# Mutating a minibinder against a DUF934 domain-containing protein

The target is a DUF934 domain-containing protein.

Target sequence: MQRIIKNNEVIDETWHLLPKDTTLDSLSNCDDLIVPLALWREHAHALKARDGGLGVWLDSDEEAEEIGEDVDQFQVIALNFPAFTDGRSFSNARLLRDRYGFKGELRAIGDVLRDQLFYMRRCGFDAFAVRADKDPYDALEGLKDFSVTYQAATDEPLPLFRRR

Starting binder: GFLFDIEEGDYEVEIYQREEQDDPDYLSIMVYLMDKNYGFYAKILKAPITDDMSDDEARAILRKIALEVIEEFNQ

Predicted complex (target, then binder):
């Protein structure tokens, strides 16, 4: 069973992340689906008519502006990190939250590692599908490192980097 | 883990210690920069920060690195 991090907890995944080449005819009416951006742009009306939940995912070279004011159609927006050194999805996350006011689940997918989670949260992500070869409970500890570092300014004896 | 942040003009810079560390004379870090127009830049590098260095010395090095990354982004 696949698990993800959401709001400082490890939970079971219930959404189906669909590949870029997914066609409308292959879709379940009742499943919770995260569809590729191109499919939504072509078939938005049909997708909205389904009984199941609707999410959308953007690759790092796709722009938040292509969703724009339609963010409210989606329970989940997922942003892909094809490699951990590719940061374009950080910018899209900030745009979705700041400019378009997206209030739903903003999920990081792809090459998602413990080292990135805190910065991802600062950019507006609240859910994280860490790489399948990584332990999500260990990765969750990366989000807690920030609070320990702030305590070092007052009563923590050592800053975080001295505890390596 | 989070090490340092600075807001300088239109830029926000955050610096994180990477998990993979293989040199006791350097700290492997990730530097993230975002500007007010949502421009983004990131860099992995090794900071000359040692375990016995004072917090003030380490902070000064991290601040210098952040400012250099801002300068690099503008070129």
């Amino acid at each position: 069973m696949q698990r993800i991090i959401k709001n400082n907890e490890v939970i079971d995944e219930t959404w189906h992340l669909l590949p870029k080449d997914t066609t409308l005819d292959s879709l379940s009416n009742c499943d919770d689906l995260i569809v590729p951006l191109a499919l939504w742009r072509e078939h938005a009306h049909a997708l909205k008519a389904r009984d199941g939940g609707l999410g959308v995912w953007l690759d790092s070279d796709e722009e938040a502006e292509e969703i724009g004011e339609d963010v409210d159609q989606f329970q989940v927006i997922a942003l892909n990190f094809p490699a951990f050194t590719d940061g374009r999805s950080f910018s899209n996350a900030r745009l979705l939250r700041d400019r378009y006011g997206f209030k739903g689940e903003l999920r990081a997918i792809g090459d998602v590692l413990r080292d990135q989670l805190f910065y991802m949260r600062r950019c507006g992500f609240d859910a994280f599908a860490v790489r399948a070869d990584k332990d999500p409970y260990d990765a969750l500890e990366g989000l807690k490192d920030f609070s320990v570092t702030y305590q070092a300014a007052t009563d923590e004896p050592l800053p975080l980097f001295r505890r390596r | 883990g989070f090490l340092f942040d600075i807001e300088e003009g239109d830029y926000e810079v955050e610096i994180y210690q990477r998990e993979e560390q293989d040199d006791p004379d350097y700290l492997s870090i990730m530097v993230y920069l975002m500007d007010k127009n949502y421009g983004f830049y990131a860099k992995i590098l090794k900071a000359p920060i040692t375990d016995d260095m004072s917090d003030d010395e380490a902070r000064a090095i991290l601040r210098k690195i952040a400012l250099e990354v801002i300068e690099e982004f503008n070129q």

All structures and changes in binding described here are computed predictions, and none has been confirmed by measurement.

## Trial 1: F2L/E20K/A42Q

What F2L/E20K/A42Q does is reduce predicted binding. The binder's Phe2, on strand 1, rests against target Phe118 and Phe146, and the smaller leucine finds no lasting partner. Binder Lys20, in a loop, only grazes target Asp145, while Gln42, on strand 4, reaches target Asp115 and Gln116, which alanine did not.

The binder also shifts. Its Tyr16 leaves target Tyr119 for Arg122 and Phe146, and its Asp5 loses a salt bridge to Arg122. No single mutation can be blamed, and the starting design remains the running best.

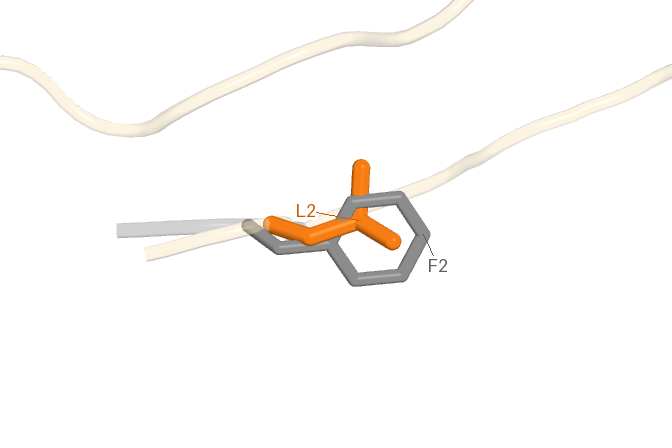
F2L, with the old binder laid onto the new pose; close-ups show old side chains in gray, new ones in orange and target residues in blue, though none is near enough to be drawn here. Each close-up shows one of several predicted models, with close polar atoms joined by dashes; the text follows the consensus of the predictions, so the two can differ.

## Trial 2: M30L/M34Y

With M30L/M34Y, the binder is predicted to grip the target far worse, and no reliable complex emerges. Both methionines lie on strand 3, Met30 against target Phe84 and Met34 against target Phe90 and Arg94. Methionine is unbranched and flexible, so branched leucine or bulky tyrosine may fit these surfaces less readily. Neither mutation is kept.

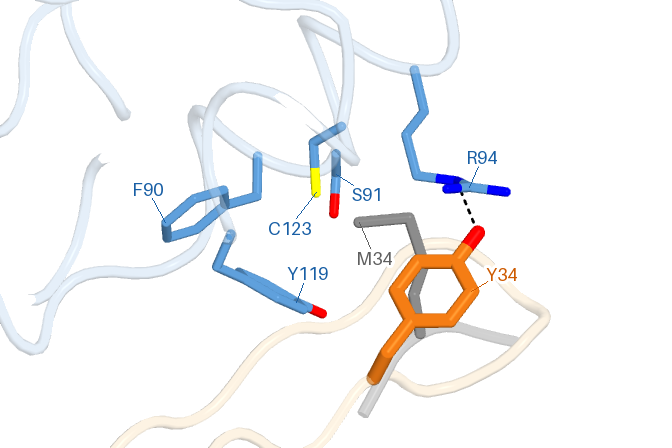
M34Y, with target Phe90, Ser91, Arg94, Tyr119 and Cys123.

## Trial 3: F2H/Y16K/P24Y

Under F2H/Y16K/P24Y, predicted affinity falls sharply, and the binder's placement becomes uncertain. Its Phe2 and strand 2 residue Tyr16 together cover target Phe118, Tyr119 and Phe146, whereas Pro24 sits in a loop without steady contact. Polar histidine and charged lysine plausibly suit this aromatic patch poorly, although an effect of the loop change cannot be excluded. The running best stands.

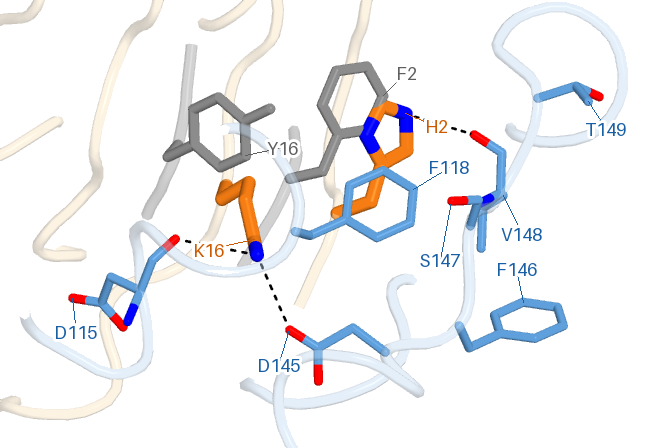
F2H and Y16K, with target residues including Asp115, Phe118, Asp145 and Phe146.

## Trial 4: E12Y/Y16M/Y38K

E12Y/Y16M/Y38K renders the binder much less potent in the prediction, with no dependable binding mode. On strand 2, it gives up the salt bridge from Glu12 to target Arg94 and the ring of Tyr16. On strand 4, it removes Tyr38, which lies along target Arg94 and Leu95 and hydrogen-bonds to Asp98. A lysine there might pair with Asp98, but it also brings positive charge near Arg94. These possible costs cannot be separated, and the variant is discarded.

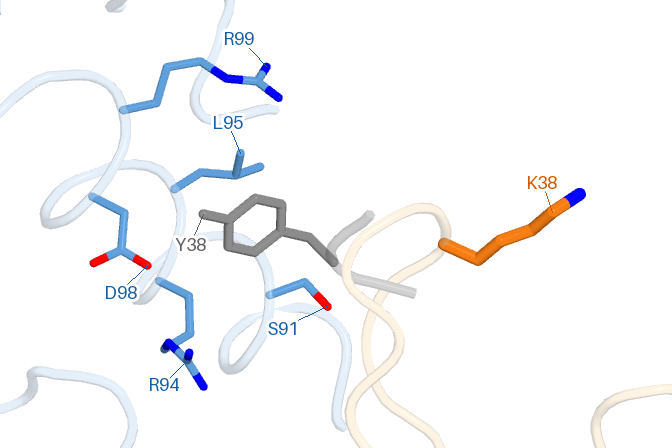
Y38K laid onto the earlier design's pose, with target Ser91, Arg94, Leu95, Asp98 and Arg99.

## Trial 5: L27R/Y38F

L27R/Y38F leaves predicted binding about as it was. Binder position 27, on strand 3, has no steady partner as either leucine or arginine. Phe38 lacks the hydroxyl of tyrosine, and in a shifted pose it leaves target Ser91, Arg94, Leu95 and Asp98 for Gly87 and Arg88, forming a backbone hydrogen bond with Gly87. The bridge from binder Asp5 to target Arg122 also disappears. The new contacts seem to offset the old, and the running best is unchanged.

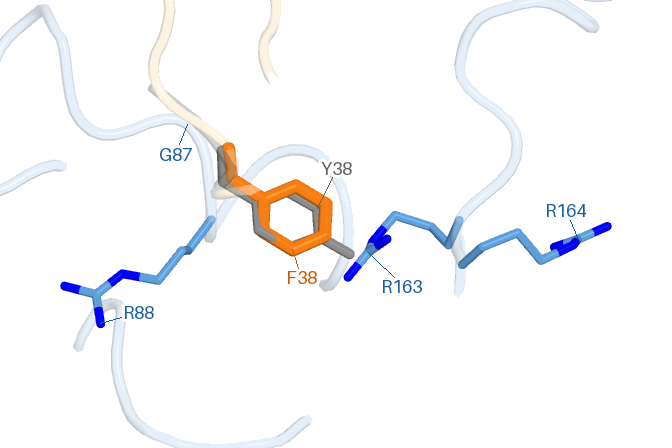
Y38F, with the old binder laid onto the new pose beside target Gly87, Arg88, Arg163 and Arg164.

## Trial 6: E19K/M30F/Y38K

With E19K/M30F/Y38K, the modelled grip is far weaker, and no credible pose is found. The binder's loop residue Glu19 forms a salt bridge with target Arg114, though it also lies near the acidic Asp115 and Asp138. Lysine would ease that repulsion but would face Arg114 with a like charge. Since the binder also exchanges Met30 for a rigid ring and again loses Tyr38, the charge reversal is only one candidate cause. All three are dropped.

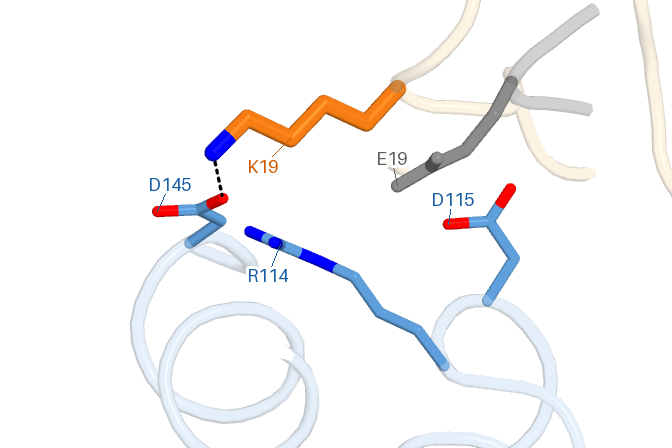
E19K, with target Arg114, Asp115 and Asp145.

## Trial 7: M34L/F40R

Under M34L/F40R, computed affinity drops steeply, and the complex cannot be modelled with confidence. Binder Phe40, on strand 4, lies over target Gly87, Phe90 and Tyr119, and shares Phe90 with binder Met34. Arginine would put a charge into this largely nonpolar cluster, probably at a high cost in desolvation, while leucine reshapes its edge. The starting design is retained.

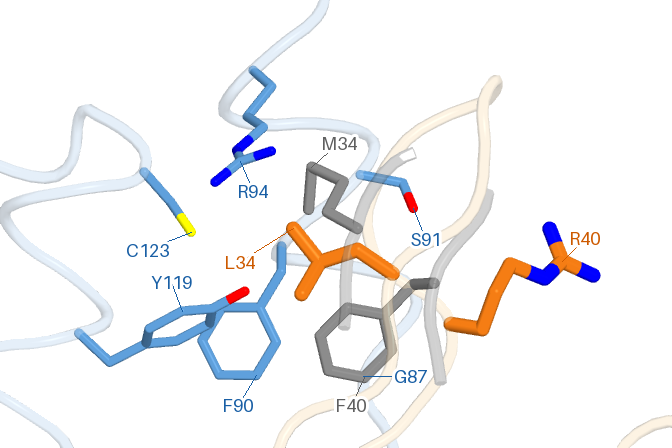
F40R and M34L, with target residues including Gly87, Phe90, Arg94 and Tyr119.

## Trial 8: L27F/F40V

L27F/F40V renders the binder neither more nor less potent, as far as the prediction can tell. Its Val40 stays beside target Gly87 and meets Ser91, but lets go of Phe90 and Tyr119. Meanwhile its Phe27 finds target Phe161, and as the pose shifts, binder Glu14 and Ile44 add contacts with target Arg122 and Thr85. A smaller nonpolar residue thus appears tolerable at position 40, perhaps because of these gains. The pair is not adopted.

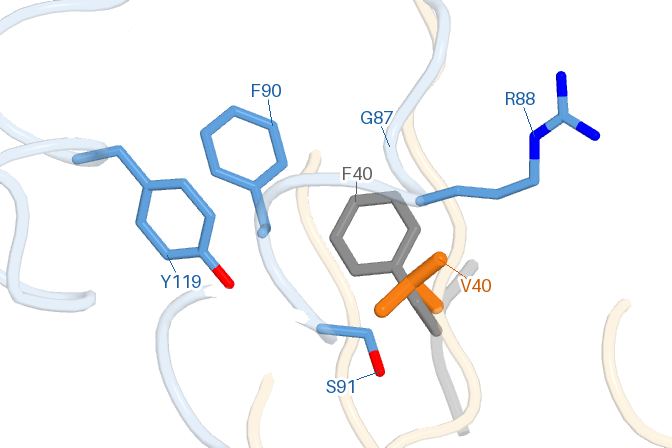
F40V, with target Gly87, Arg88, Phe90, Ser91 and Tyr119.

## Trial 9: E14D/I44L/D51P

What E14D/I44L/D51P does to predicted binding is very little. On strand 2, the binder's shorter Asp14 preserves both the salt bridge to target Arg122 and the contact with Tyr119, suggesting that either acid serves. On strand 4, Leu44 loses target Phe84 and merely brushes Thr85. The binder's loop residue Pro51 gains target Arg164, its Arg18 reaches Phe84 and its Gln17 engages Leu160 and Phe161. These additions bring no net advantage, and the running best stays.

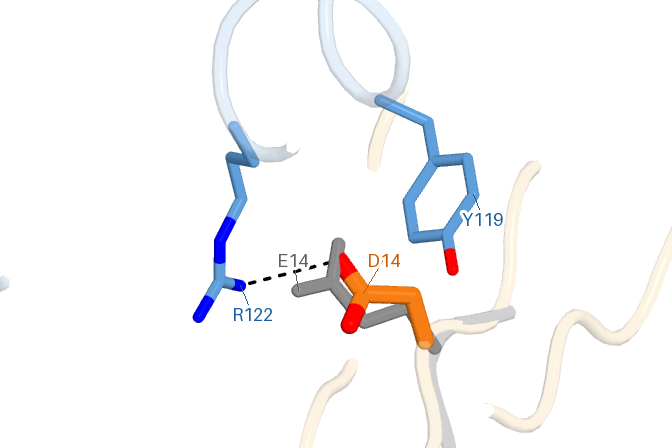
E14D, with target Tyr119 and Arg122.

## Trial 10: F2L/D5S/A42Q

With F2L/D5S/A42Q, the binder is predicted to grip the target better. The pose shifts, and strand 1 changes partners: Leu2 gives up target Phe118 and Phe146 for a light touch on Tyr150, and Ser5 trades the Arg122 salt bridge for glancing contact with target Ala152 and Leu158. Binder Gln42 now lies against target Thr85 and hydrogen-bonds to the backbone of Phe84, a bond that alanine's side chain cannot make. Binder Glu14 also settles against target Arg122.

F2L and A42Q were both present in trial 1, so their value seems to depend on whether D5S or E20K accompanies them and on the resulting pose. This variant becomes the running best, with all three mutations carried forward.

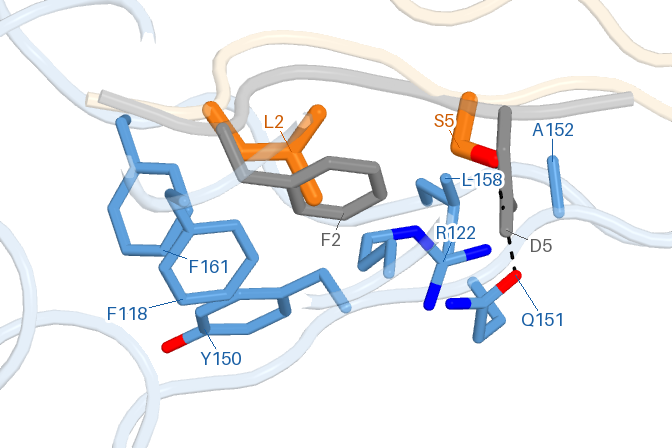
F2L and D5S, with target residues including Phe118, Arg122, Tyr150, Ala152 and Leu158.

## Trial 11: E12N/D51E

Under E12N/D51E, predicted affinity holds steady. The binder's neutral Asn12 loses the salt bridge to target Arg94, and position 51 has no lasting contact with either acid. Binder Gln42 adds a hydrogen bond to the backbone of target Thr85. Either the bridge contributes little or the new bond makes up for it. The trial 10 design remains the running best.

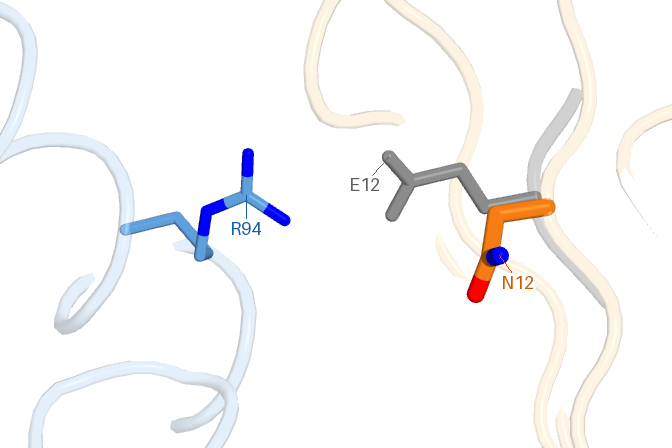
E12N, with target Arg94.

## Trial 12: Y32V/S54D

Y32V/S54D renders the binder far less potent by prediction. Its Tyr32, on strand 3, spans target Phe90 and Tyr119, whereas valine reaches only Tyr119. The pose moves, binder Glu12 loses its bridge to target Arg94, and binder Glu14 loses its packing against Tyr119 and Arg122. New links from binder Tyr16 to target Arg122 and from binder Arg18 to target Asp145 do not compensate.

Loop position 54 has no steady contact before or after, so the missing ring is the likelier cause. Neither mutation is kept.

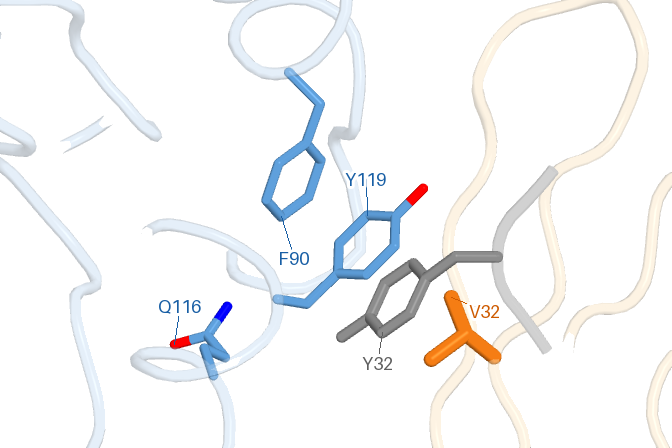
Y32V, with target Phe90, Gln116 and Tyr119.

## Trial 13: E19D/Y26E

What E19D/Y26E does is boost predicted binding. The binder's Asp19 keeps the salt bridge to target Arg114 and restores a backbone hydrogen bond to Asp115, present in the starting design but absent from the running best. The shorter acid may seat the loop more snugly, despite lying close to the like charge of Asp115. Binder loop position 26 has no steady partner as tyrosine or glutamate, but an indirect contribution remains possible. Both mutations enter the new running best.

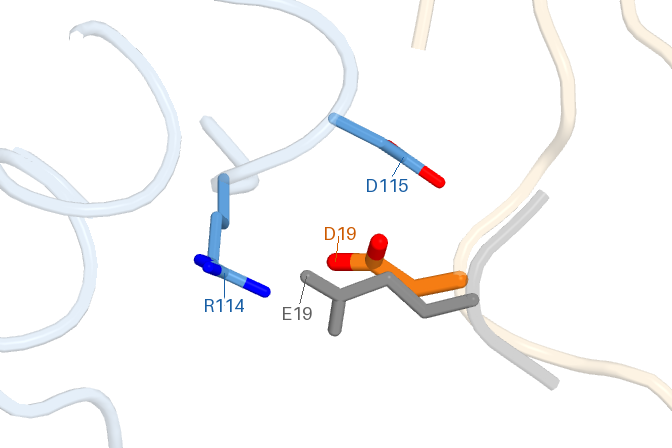
E19D, with target Arg114 and Asp115.

## Trial 14: D55E/R59E/L62R

With D55E/R59E/L62R, the expected grip is about the same. All three positions lie on the binder's helix. Glu55 loses the salt bridge that aspartate made with target Arg162 and only skims Thr149, Glu59 gives up target Pro157, and Arg62 loses a faint contact with target Leu158. In the shifted pose, binder Arg18 gains a salt bridge to target Asp115. The helix contacts appear replaceable, but the variant does not displace the running best.

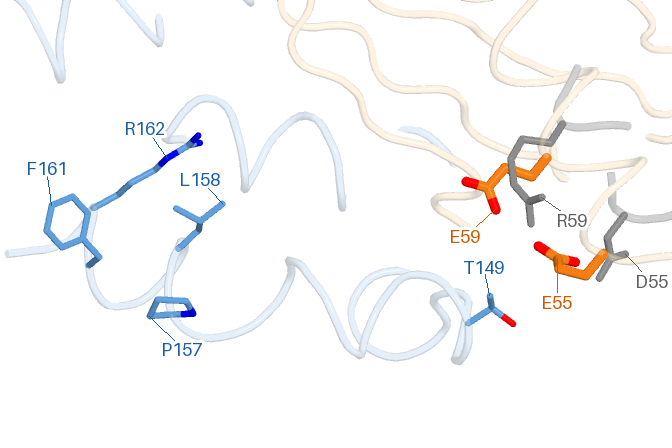
R59E and D55E, with target Thr149, Pro157, Leu158, Phe161 and Arg162.

## Trial 15: M30V/M34I

Under M30V/M34I, computed affinity goes down. The binder's Val30 no longer reaches target Phe84, and its Ile34 retains Arg94 but loses Phe90 and Ser91. The pose shifts, and although binder Arg18 moves onto Phe84, binder Gln42 loses a hydrogen bond that it makes to the backbone of target Gly87 in the running best. These shorter, β-branched side chains seem to lack the reach of methionine, and both are rejected.

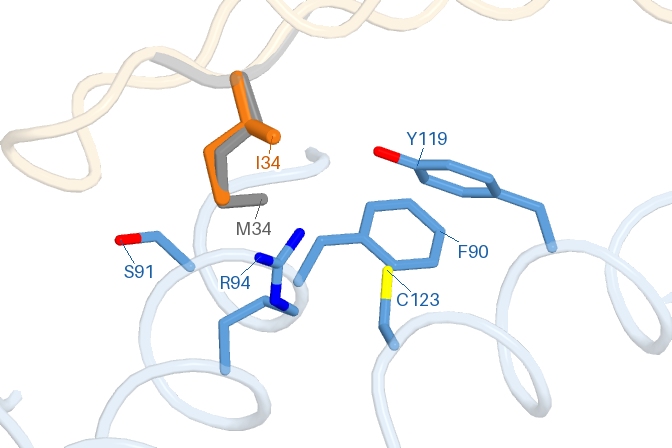
M34I, with target Phe90, Ser91, Arg94, Tyr119 and Cys123.

## Trial 16: P24W/I44L

P24W/I44L leaves the binder's predicted potency essentially unchanged. Its Trp24, like the proline before it, makes no steady contact. Here Leu44 preserves the contact that isoleucine made with target Phe84, as suits a nonpolar residue of the same size. Binder Arg18 gains contact with Phe84 and a salt bridge to target Asp115, but no clear benefit follows, and the pair is set aside.

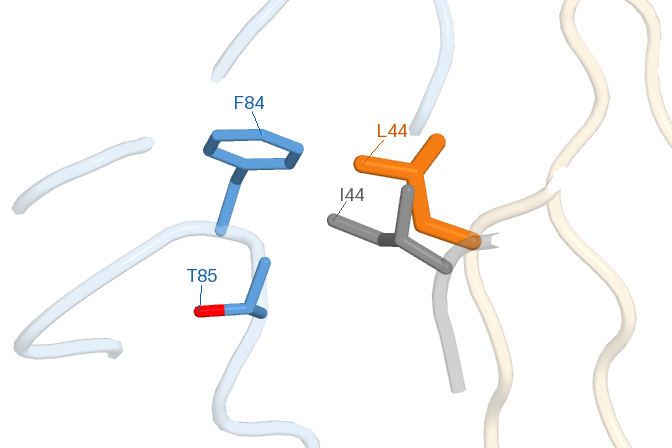
I44L, with target Phe84 and Thr85.

## The final design

The best design overall is that of trial 13, which carries F2L/D5S/E19D/Y26E/A42Q. It is predicted to bind far better than the starting design, and its interface is modelled with confidence.

Final binder: GLLFSIEEGDYEVEIYQRDEQDDPDELSIMVYLMDKNYGFYQKILKAPITDDMSDDEARAILRKIALEVIEEFNQ

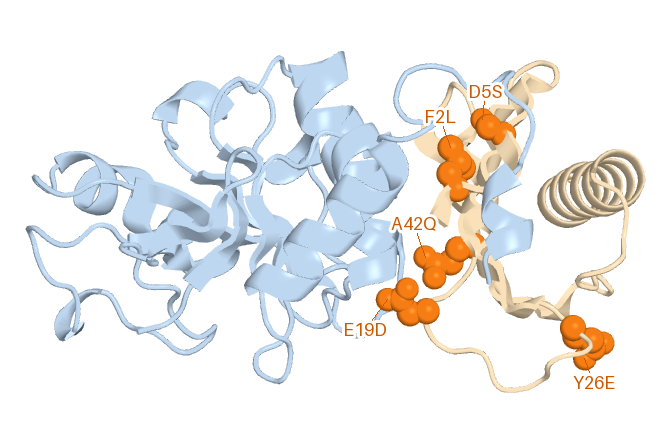
The whole final complex, with the target in pale blue, the binder in pale orange and the side chains that differ from the start as orange spheres.

## What this target wants from a binder

The predictions favor a sheet that covers the target's exposed Phe84, Phe90, Phe118 and Tyr119 with aromatic and flexible nonpolar side chains. Binder Tyr16, Tyr32 and Phe40 supply rings, and Met30 and Met34 supply reach. Every variant that replaces Tyr16, Tyr32 or either methionine fares worse, although always with other mutations present. There is some latitude nearby: the tolerated variants include phenylalanine at 38, valine at 40 and leucine at 44.

Around this core, the predictions favor acids facing the target's arginines, particularly aspartate at binder position 19 for Arg114 and either acid at 14 for Arg122. The bridges from binder positions 5, 12 and 55 appear dispensable. Glutamine at 42, in the company of Leu2 and Ser5, hydrogen-bonds to the target backbone at Phe84, Thr85 and Gly87, while binder residues 2 to 4 lie against target Tyr150, Phe161 and Leu158.

The changes to avoid, on this computed evidence, are positive charges at binder positions 16, 19, 38 and 40, a small residue at 32, and branched or aromatic replacements for the methionines. New peripheral contacts often bring no predicted gain, so keeping the aromatic core covered comes first.